User: The target is an S-protein homolog from the IRL clade: MIVFVSFDKGTFAFESREDFSINPKVHVVITNGLDAPTTSKNITVHCKSKDDDLGFHTLMFGESWDFTFRPLVFPRWQETLFFCSFTWPKDPLLHYLDVYNQKKDECIECLWKITSKGGCKYNSNLKKYDVCVPWKSVQVVGANNSSKI
The starting design is a 63-residue minibinder: MLTEEEIWELLPEYLRRKRAEELGLDPESLDPPAVIKSMSDEEMRDAFAELLEELAEEQRRAQ

This is the structural model for those sequences.
């Protein structure tokens, strides 16, 4: 039995079989382009798939954070999807969007610019961040009352 | 008040309770890491969205 384990977070606990690697690595880059009406323009990003939790990353305006992964080779029922939450100071909303969905995305370099209205993905044909997705947002951060599930 | 970290920390328990309801089991009989392993990425993203909506509704009702 051949065991293949890959981690894309700067911690190395894997063995790669290069002669069996048929999907290219995908590179996701998230850039803080926030122009919200607050005095602070920092954002906090948390990205996850079922197998990977990439942790919290706080980005100053213009700063980027990135990660890489190999999409699933046989995605019959387990297509790779990374979703991320985004928050920033003085905003009571948790914003989220999918930054990669194997069903939809064909990018090898998937570049995102984060704005107050949504995430805009780089269009390599036009060389612009003009493929914009509005936020899905829920008011739960900084709410006045505690919540329990 | 919930922080972003606290919201994310609620996800494993939410998944366990949701799966138990689907299977007709006691939630305490399920292990959250095992439930997560049995899910697709899309199922997990959808559950996160559902958790957020439930938190928002609960906050409105409580106050």
Where do they meet?

Reply: Binder helices 1 and 3 lie against target strands carrying H46, F83, S85, T87, L94 and Y96, with target loops around K50 and V140 at the edges. All structures and binding changes here are computed by a model, not measured.

User: What does the binder substitution L52F, in helix 3, do?

Reply: Computed binding goes down sharply. Leucine nestles against target L94, Y96 and V138, whereas the phenylalanine variant has no reliable pose. The ring may be too bulky for this hydrophobic patch.

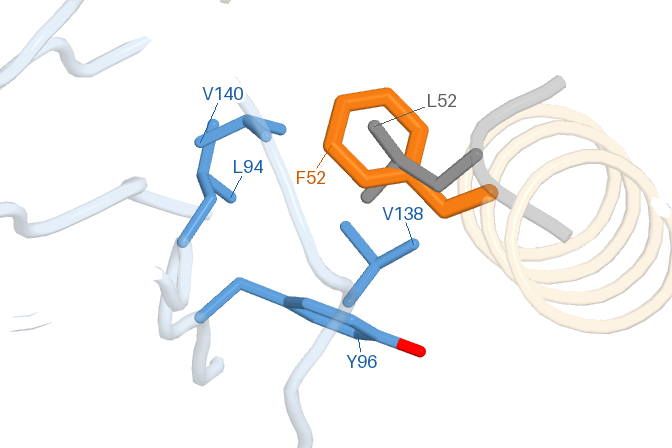
L52F near target L94, Y96 and V138, with the old side chain gray, the new one orange and target residues blue. Only one of the repeated predictions is pictured each time, with dashes for its possible hydrogen bonds; only those that persist from model to model count as bonds in the text.

User: And M1L at the N-terminus, with Q59L late in helix 3?

Reply: The pair ranks far worse. M1 rests on target G142, and Q59 grazes target Q139, V140 and A143. With both leucines the model cannot place the binder confidently, and their effects cannot be separated.

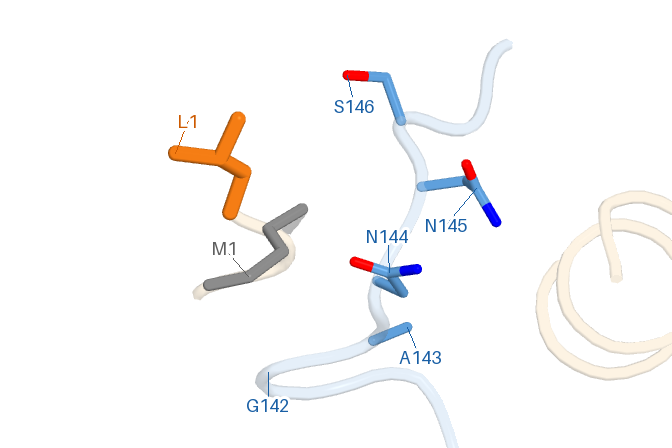
M1L overlaid on the earlier pose, near target G142 and A143.

User: What about E5R in helix 1 with D41S at the start of helix 3?

Reply: Predicted binding is improved, making this the current lead. Position 5 touches target F56 either way. Aspartate 41 contacts target S49 and L81 and hydrogen-bonds to the K50 and L81 backbone; serine bonds to the target's E79 backbone instead. Binder E42 adds packing against target K103, while binder F48 leaves target L94.

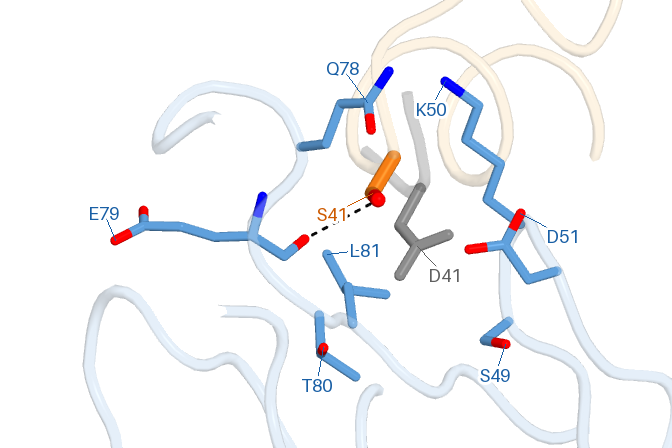
D41S among target S49, K50, E79 and L81.

User: What if the next step reverses one of those, with R5E?

Reply: Predicted binding is essentially unchanged, so the current lead keeps R5. Either charge lies against target F56, and binder S41 gains a contact with target K50. This points to D41S as the source of the earlier gain, perhaps because it removes a negative charge near target E79.

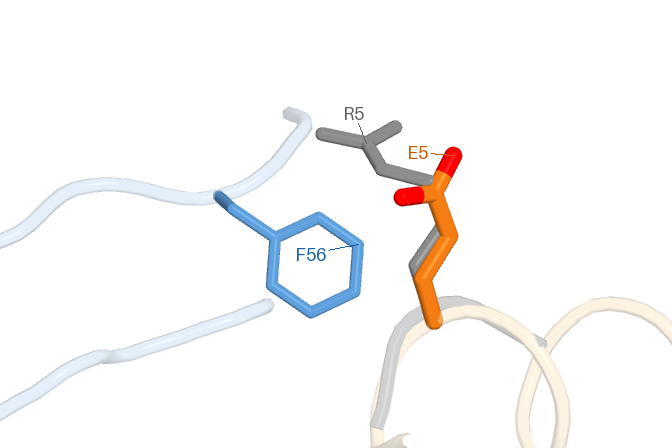
R5E beside target F56.

User: How does R45P, in helix 3, fare?

Reply: It underperforms badly in silico. Arginine lies along target L81 and F83 and forms a salt bridge with target D98. Proline cannot supply that reach or charge and tends to disrupt helices, which may explain why no dependable pose emerges.

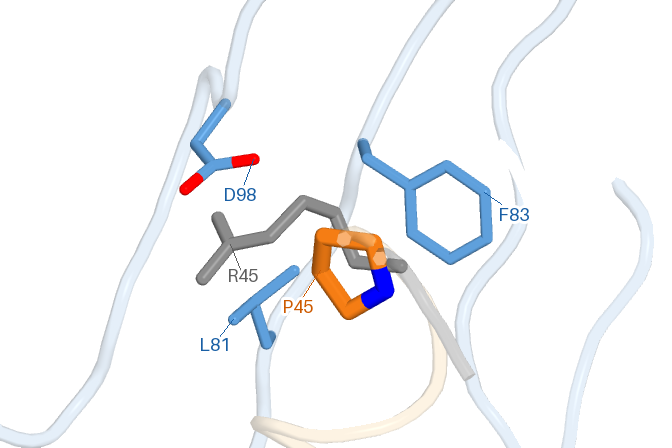
R45P overlaid on the earlier pose, with target L81, F83 and D98.

User: And its neighbor, with M44L?

Reply: The modelled interaction gets stronger, and L44 joins the current lead. Both side chains sit against target K50 and F83, so the contacts do not explain the gain. Leucine is less flexible and might fill the space at a lower entropic cost.

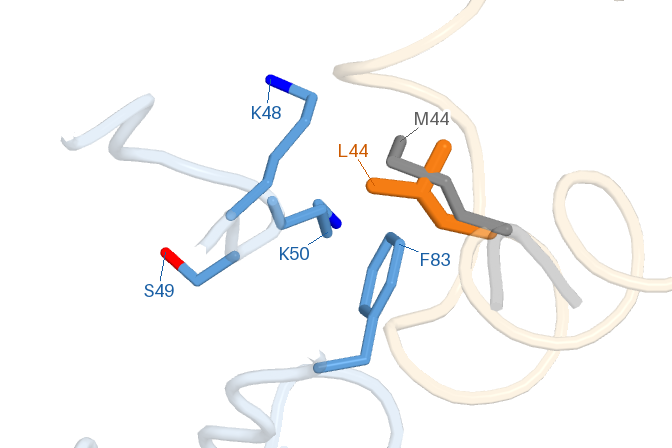
M44L beside target K50 and F83.

User: What comes of Q59R?

Reply: It ranks about the same and is not kept. Where glutamine skims target Q139, V140 and V141, arginine leans on Q139 and hydrogen-bonds to the V141 backbone. Such a bond at the rim may gain little over bonding to water.

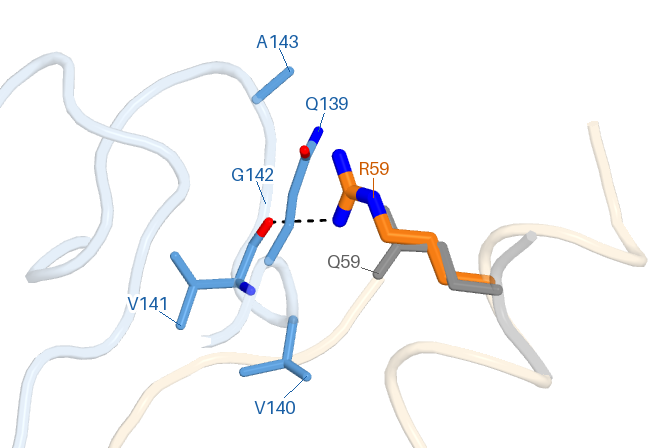
Q59R alongside target Q139, V140 and V141.

User: What about A49P, midway along helix 3?

Reply: Predicted binding is greatly reduced. Alanine sits against target Y96, but with proline the binder's placement becomes uncertain. Lacking a backbone amide hydrogen, proline probably distorts the helix.

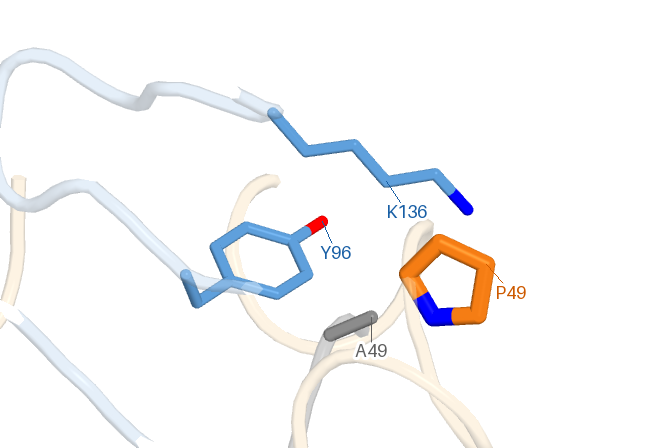
A49P overlaid on the earlier pose, near target Y96.

User: Suppose the step combines E42R and L55M, both in helix 3?

Reply: Computed binding falls steeply. Glutamate's salt bridge to target K103 disappears, and arginine brings a positive charge near target K104. Methionine meets target V140 more fully than leucine does, and binder R45 and F48 gain contact with target Y96. The charge reversal is a plausible cause, though it is not tested alone.

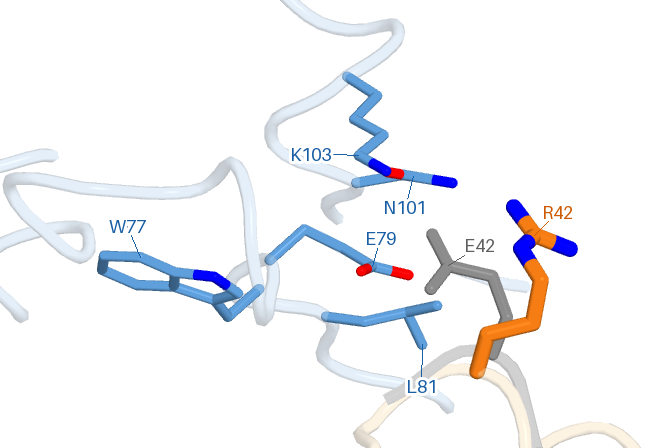
E42R near target E79, N101 and K103.

User: And Q59I?

Reply: The design ranks much worse, with no trustworthy pose. Glutamine only brushes target Q139 to V141, so lost contacts hardly explain it. Since arginine is tolerated, this helical rim position may suit long polar side chains better than a beta-branched hydrophobic one.

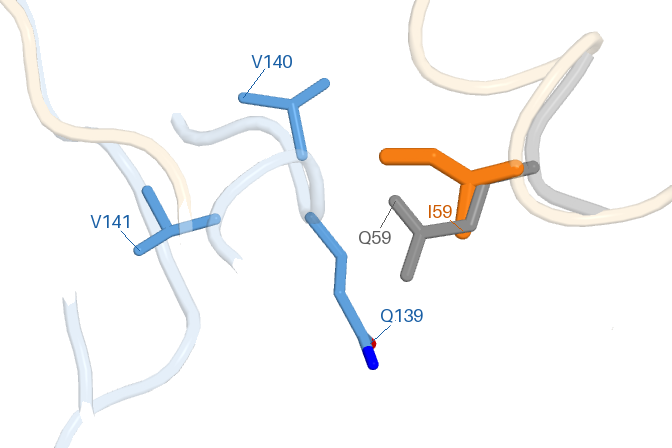
Q59I overlaid on the earlier pose, by target Q139, V140 and V141.

User: What happens with E4R and I7M in helix 1?

Reply: The modelled interaction gets far weaker. E4 contacts target F56 and T87 and hydrogen-bonds to S85 and T87, while I7 fits against target L94 and V140. The variant has no convincing pose, and disturbing either the polar or the hydrophobic contacts could be responsible.

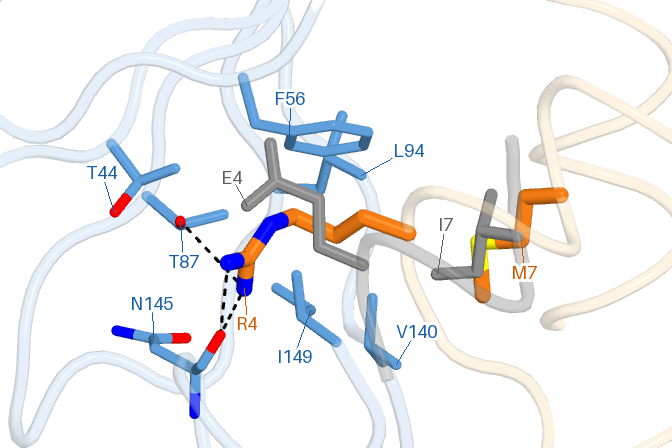
E4R and I7M with target F56, T87, L94 and V140.

User: How about R5Y, together with I36R in helix 2?

Reply: Together they heavily underperform the current lead in silico. Tyrosine lacks arginine's steady contact with target F56, and binder R45 loses its packing against target D98. Isoleucine 36 rests on target K50, which arginine scarcely reaches, possibly through charge repulsion. Neither substitution is isolated.

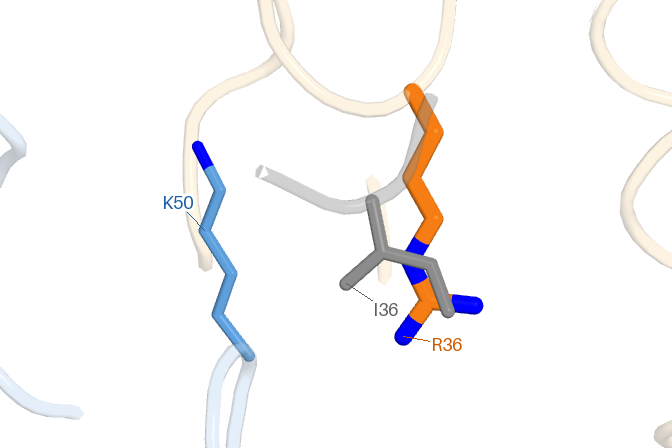
I36R beside target K50.

User: What does E4Q do?

Reply: Computed binding goes up, and Q4 enters the current lead. Glutamine keeps glutamate's contact with target F56 and its hydrogen bonds to target S85 and T87, then adds packing on S85 and a bond to the target's T44 backbone. The likely advantage is that an amide can donate hydrogen bonds as well as accept them.

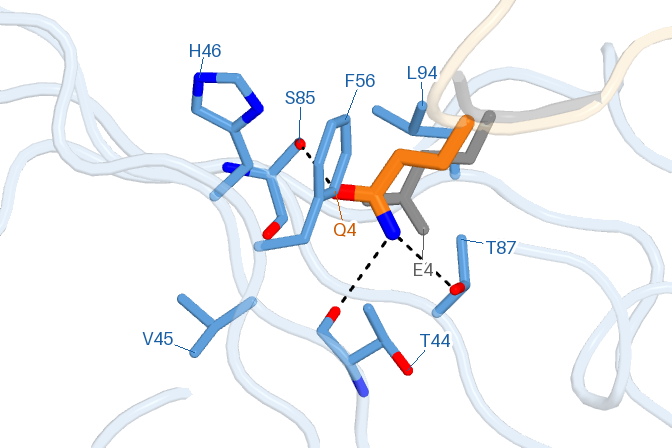
E4Q among target T44, F56, S85 and T87.

User: And E53I with A56Q, in helix 3?

Reply: Predicted binding holds level, so neither is carried forward. Both new side chains press on target V138, which the old ones only graze. Binder L2 gains a backbone hydrogen bond with target G142 and binder F48 reaches target L94, but binder Q4 loses packing on target S85. The extra contact brings no evident net benefit.

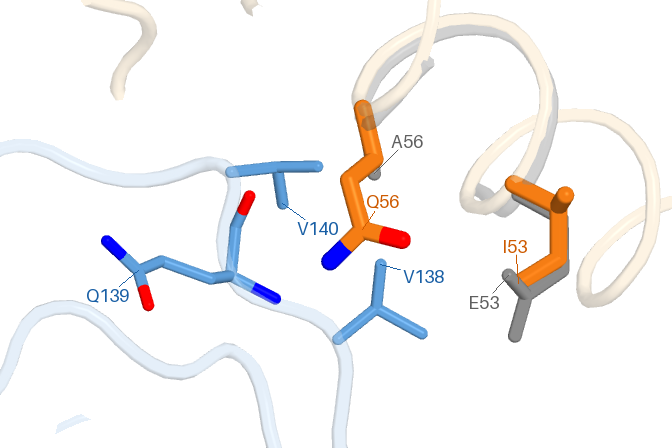
E53I and A56Q near target V138, Q139 and V140.

User: What about R45F with L52W?

Reply: This variant ranks far worse and cannot be placed reliably. Phenylalanine cannot make R45's salt bridge to target D98, and tryptophan is larger still than the phenylalanine tried against target L94, Y96 and V138. Either could account for the drop.

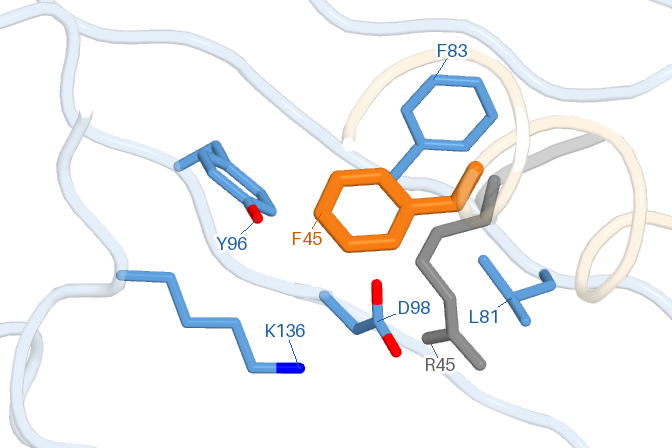
R45F overlaid on the earlier pose, with target L81, F83 and D98.

User: How do E42M and A56L fare?

Reply: Predicted binding is strongly reduced, and the pose is uncertain. Methionine cannot form E42's salt bridge to target K103, while leucine adds bulk where alanine just reaches target V138 to V140. Both variants replacing E42 fare poorly, but each carries another substitution.

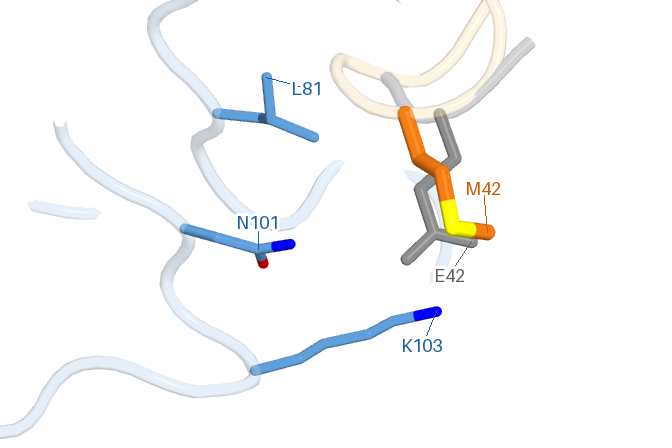
E42M overlaid on the earlier pose, near target L81, N101 and K103.

User: And L44M with F48L, in helix 3?

Reply: Computed binding goes down a long way. Position 44 still meets target K50 and F83, while leucine 48 keeps phenylalanine's contact with target F83 but loses S85. Elsewhere, binder Q4 trades its backbone bond from target T44 to S85, and binder M1 and S40 leave target G142 and W77. Methionine already ranks below leucine at 44, and losing the ring at 48 may add to the cost.

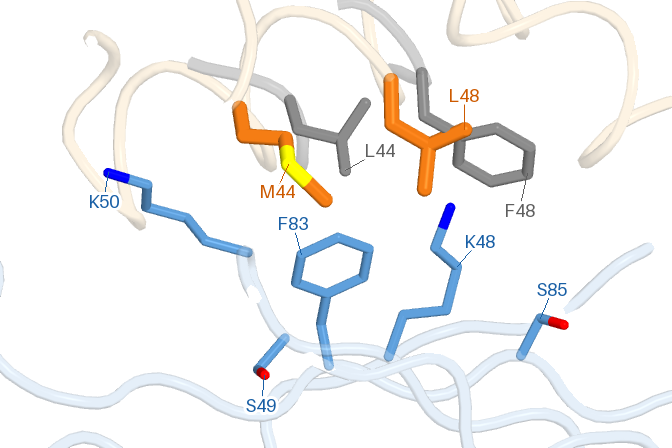
L44M and F48L against target K50, F83 and S85.

User: Which design ranks best overall?

Reply: The one carrying E4Q, E5R, D41S and M44L, which far outperforms the start in silico and has a confidently predicted interface: MLTQREIWELLPEYLRRKRAEELGLDPESLDPPAVIKSMSSEELRDAFAELLEELAEEQRRAQ

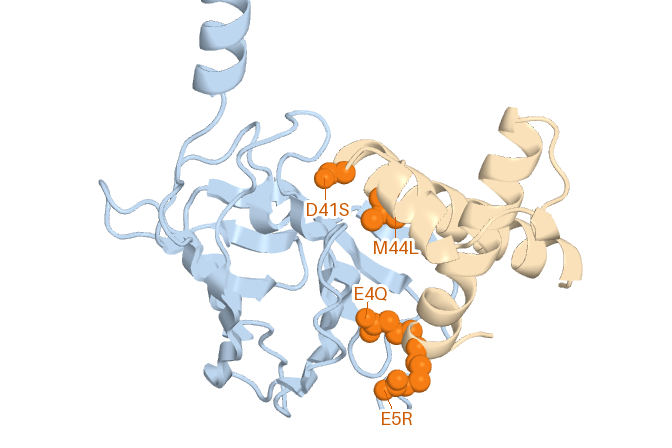
The whole final complex, target pale blue and binder pale orange, with side chains that differ from the start as orange spheres.

User: So what does this target want from a binder?

Reply: The predictions favor a hydrophobic center flanked by matched polar groups. In helix 1, they prefer glutamine at 4, bonding to target T44, S85 and T87. Binder I7 covers target L94 and V140, and W8, never varied, contacts target H46, K48, F56, F83 and S85. Position 5 accepts either glutamate or arginine.

In helix 3, they favor a small, neutral serine at 41, leucine at 44 against target K50 and F83, alanine at 49 against target Y96, and leucine at 52 against target L94, Y96 and V138. Binder R45 pairs with target D98, and binder E42 with target K103. The case for keeping I7, E42 and F48 rests only on combined substitutions.

The predictions disfavor proline at 45 or 49, aromatic bulk at 52, isoleucine at 59 and, less certainly, positive charge facing the target's lysines. Extra contact along target V138 to V141 brings no predicted gain.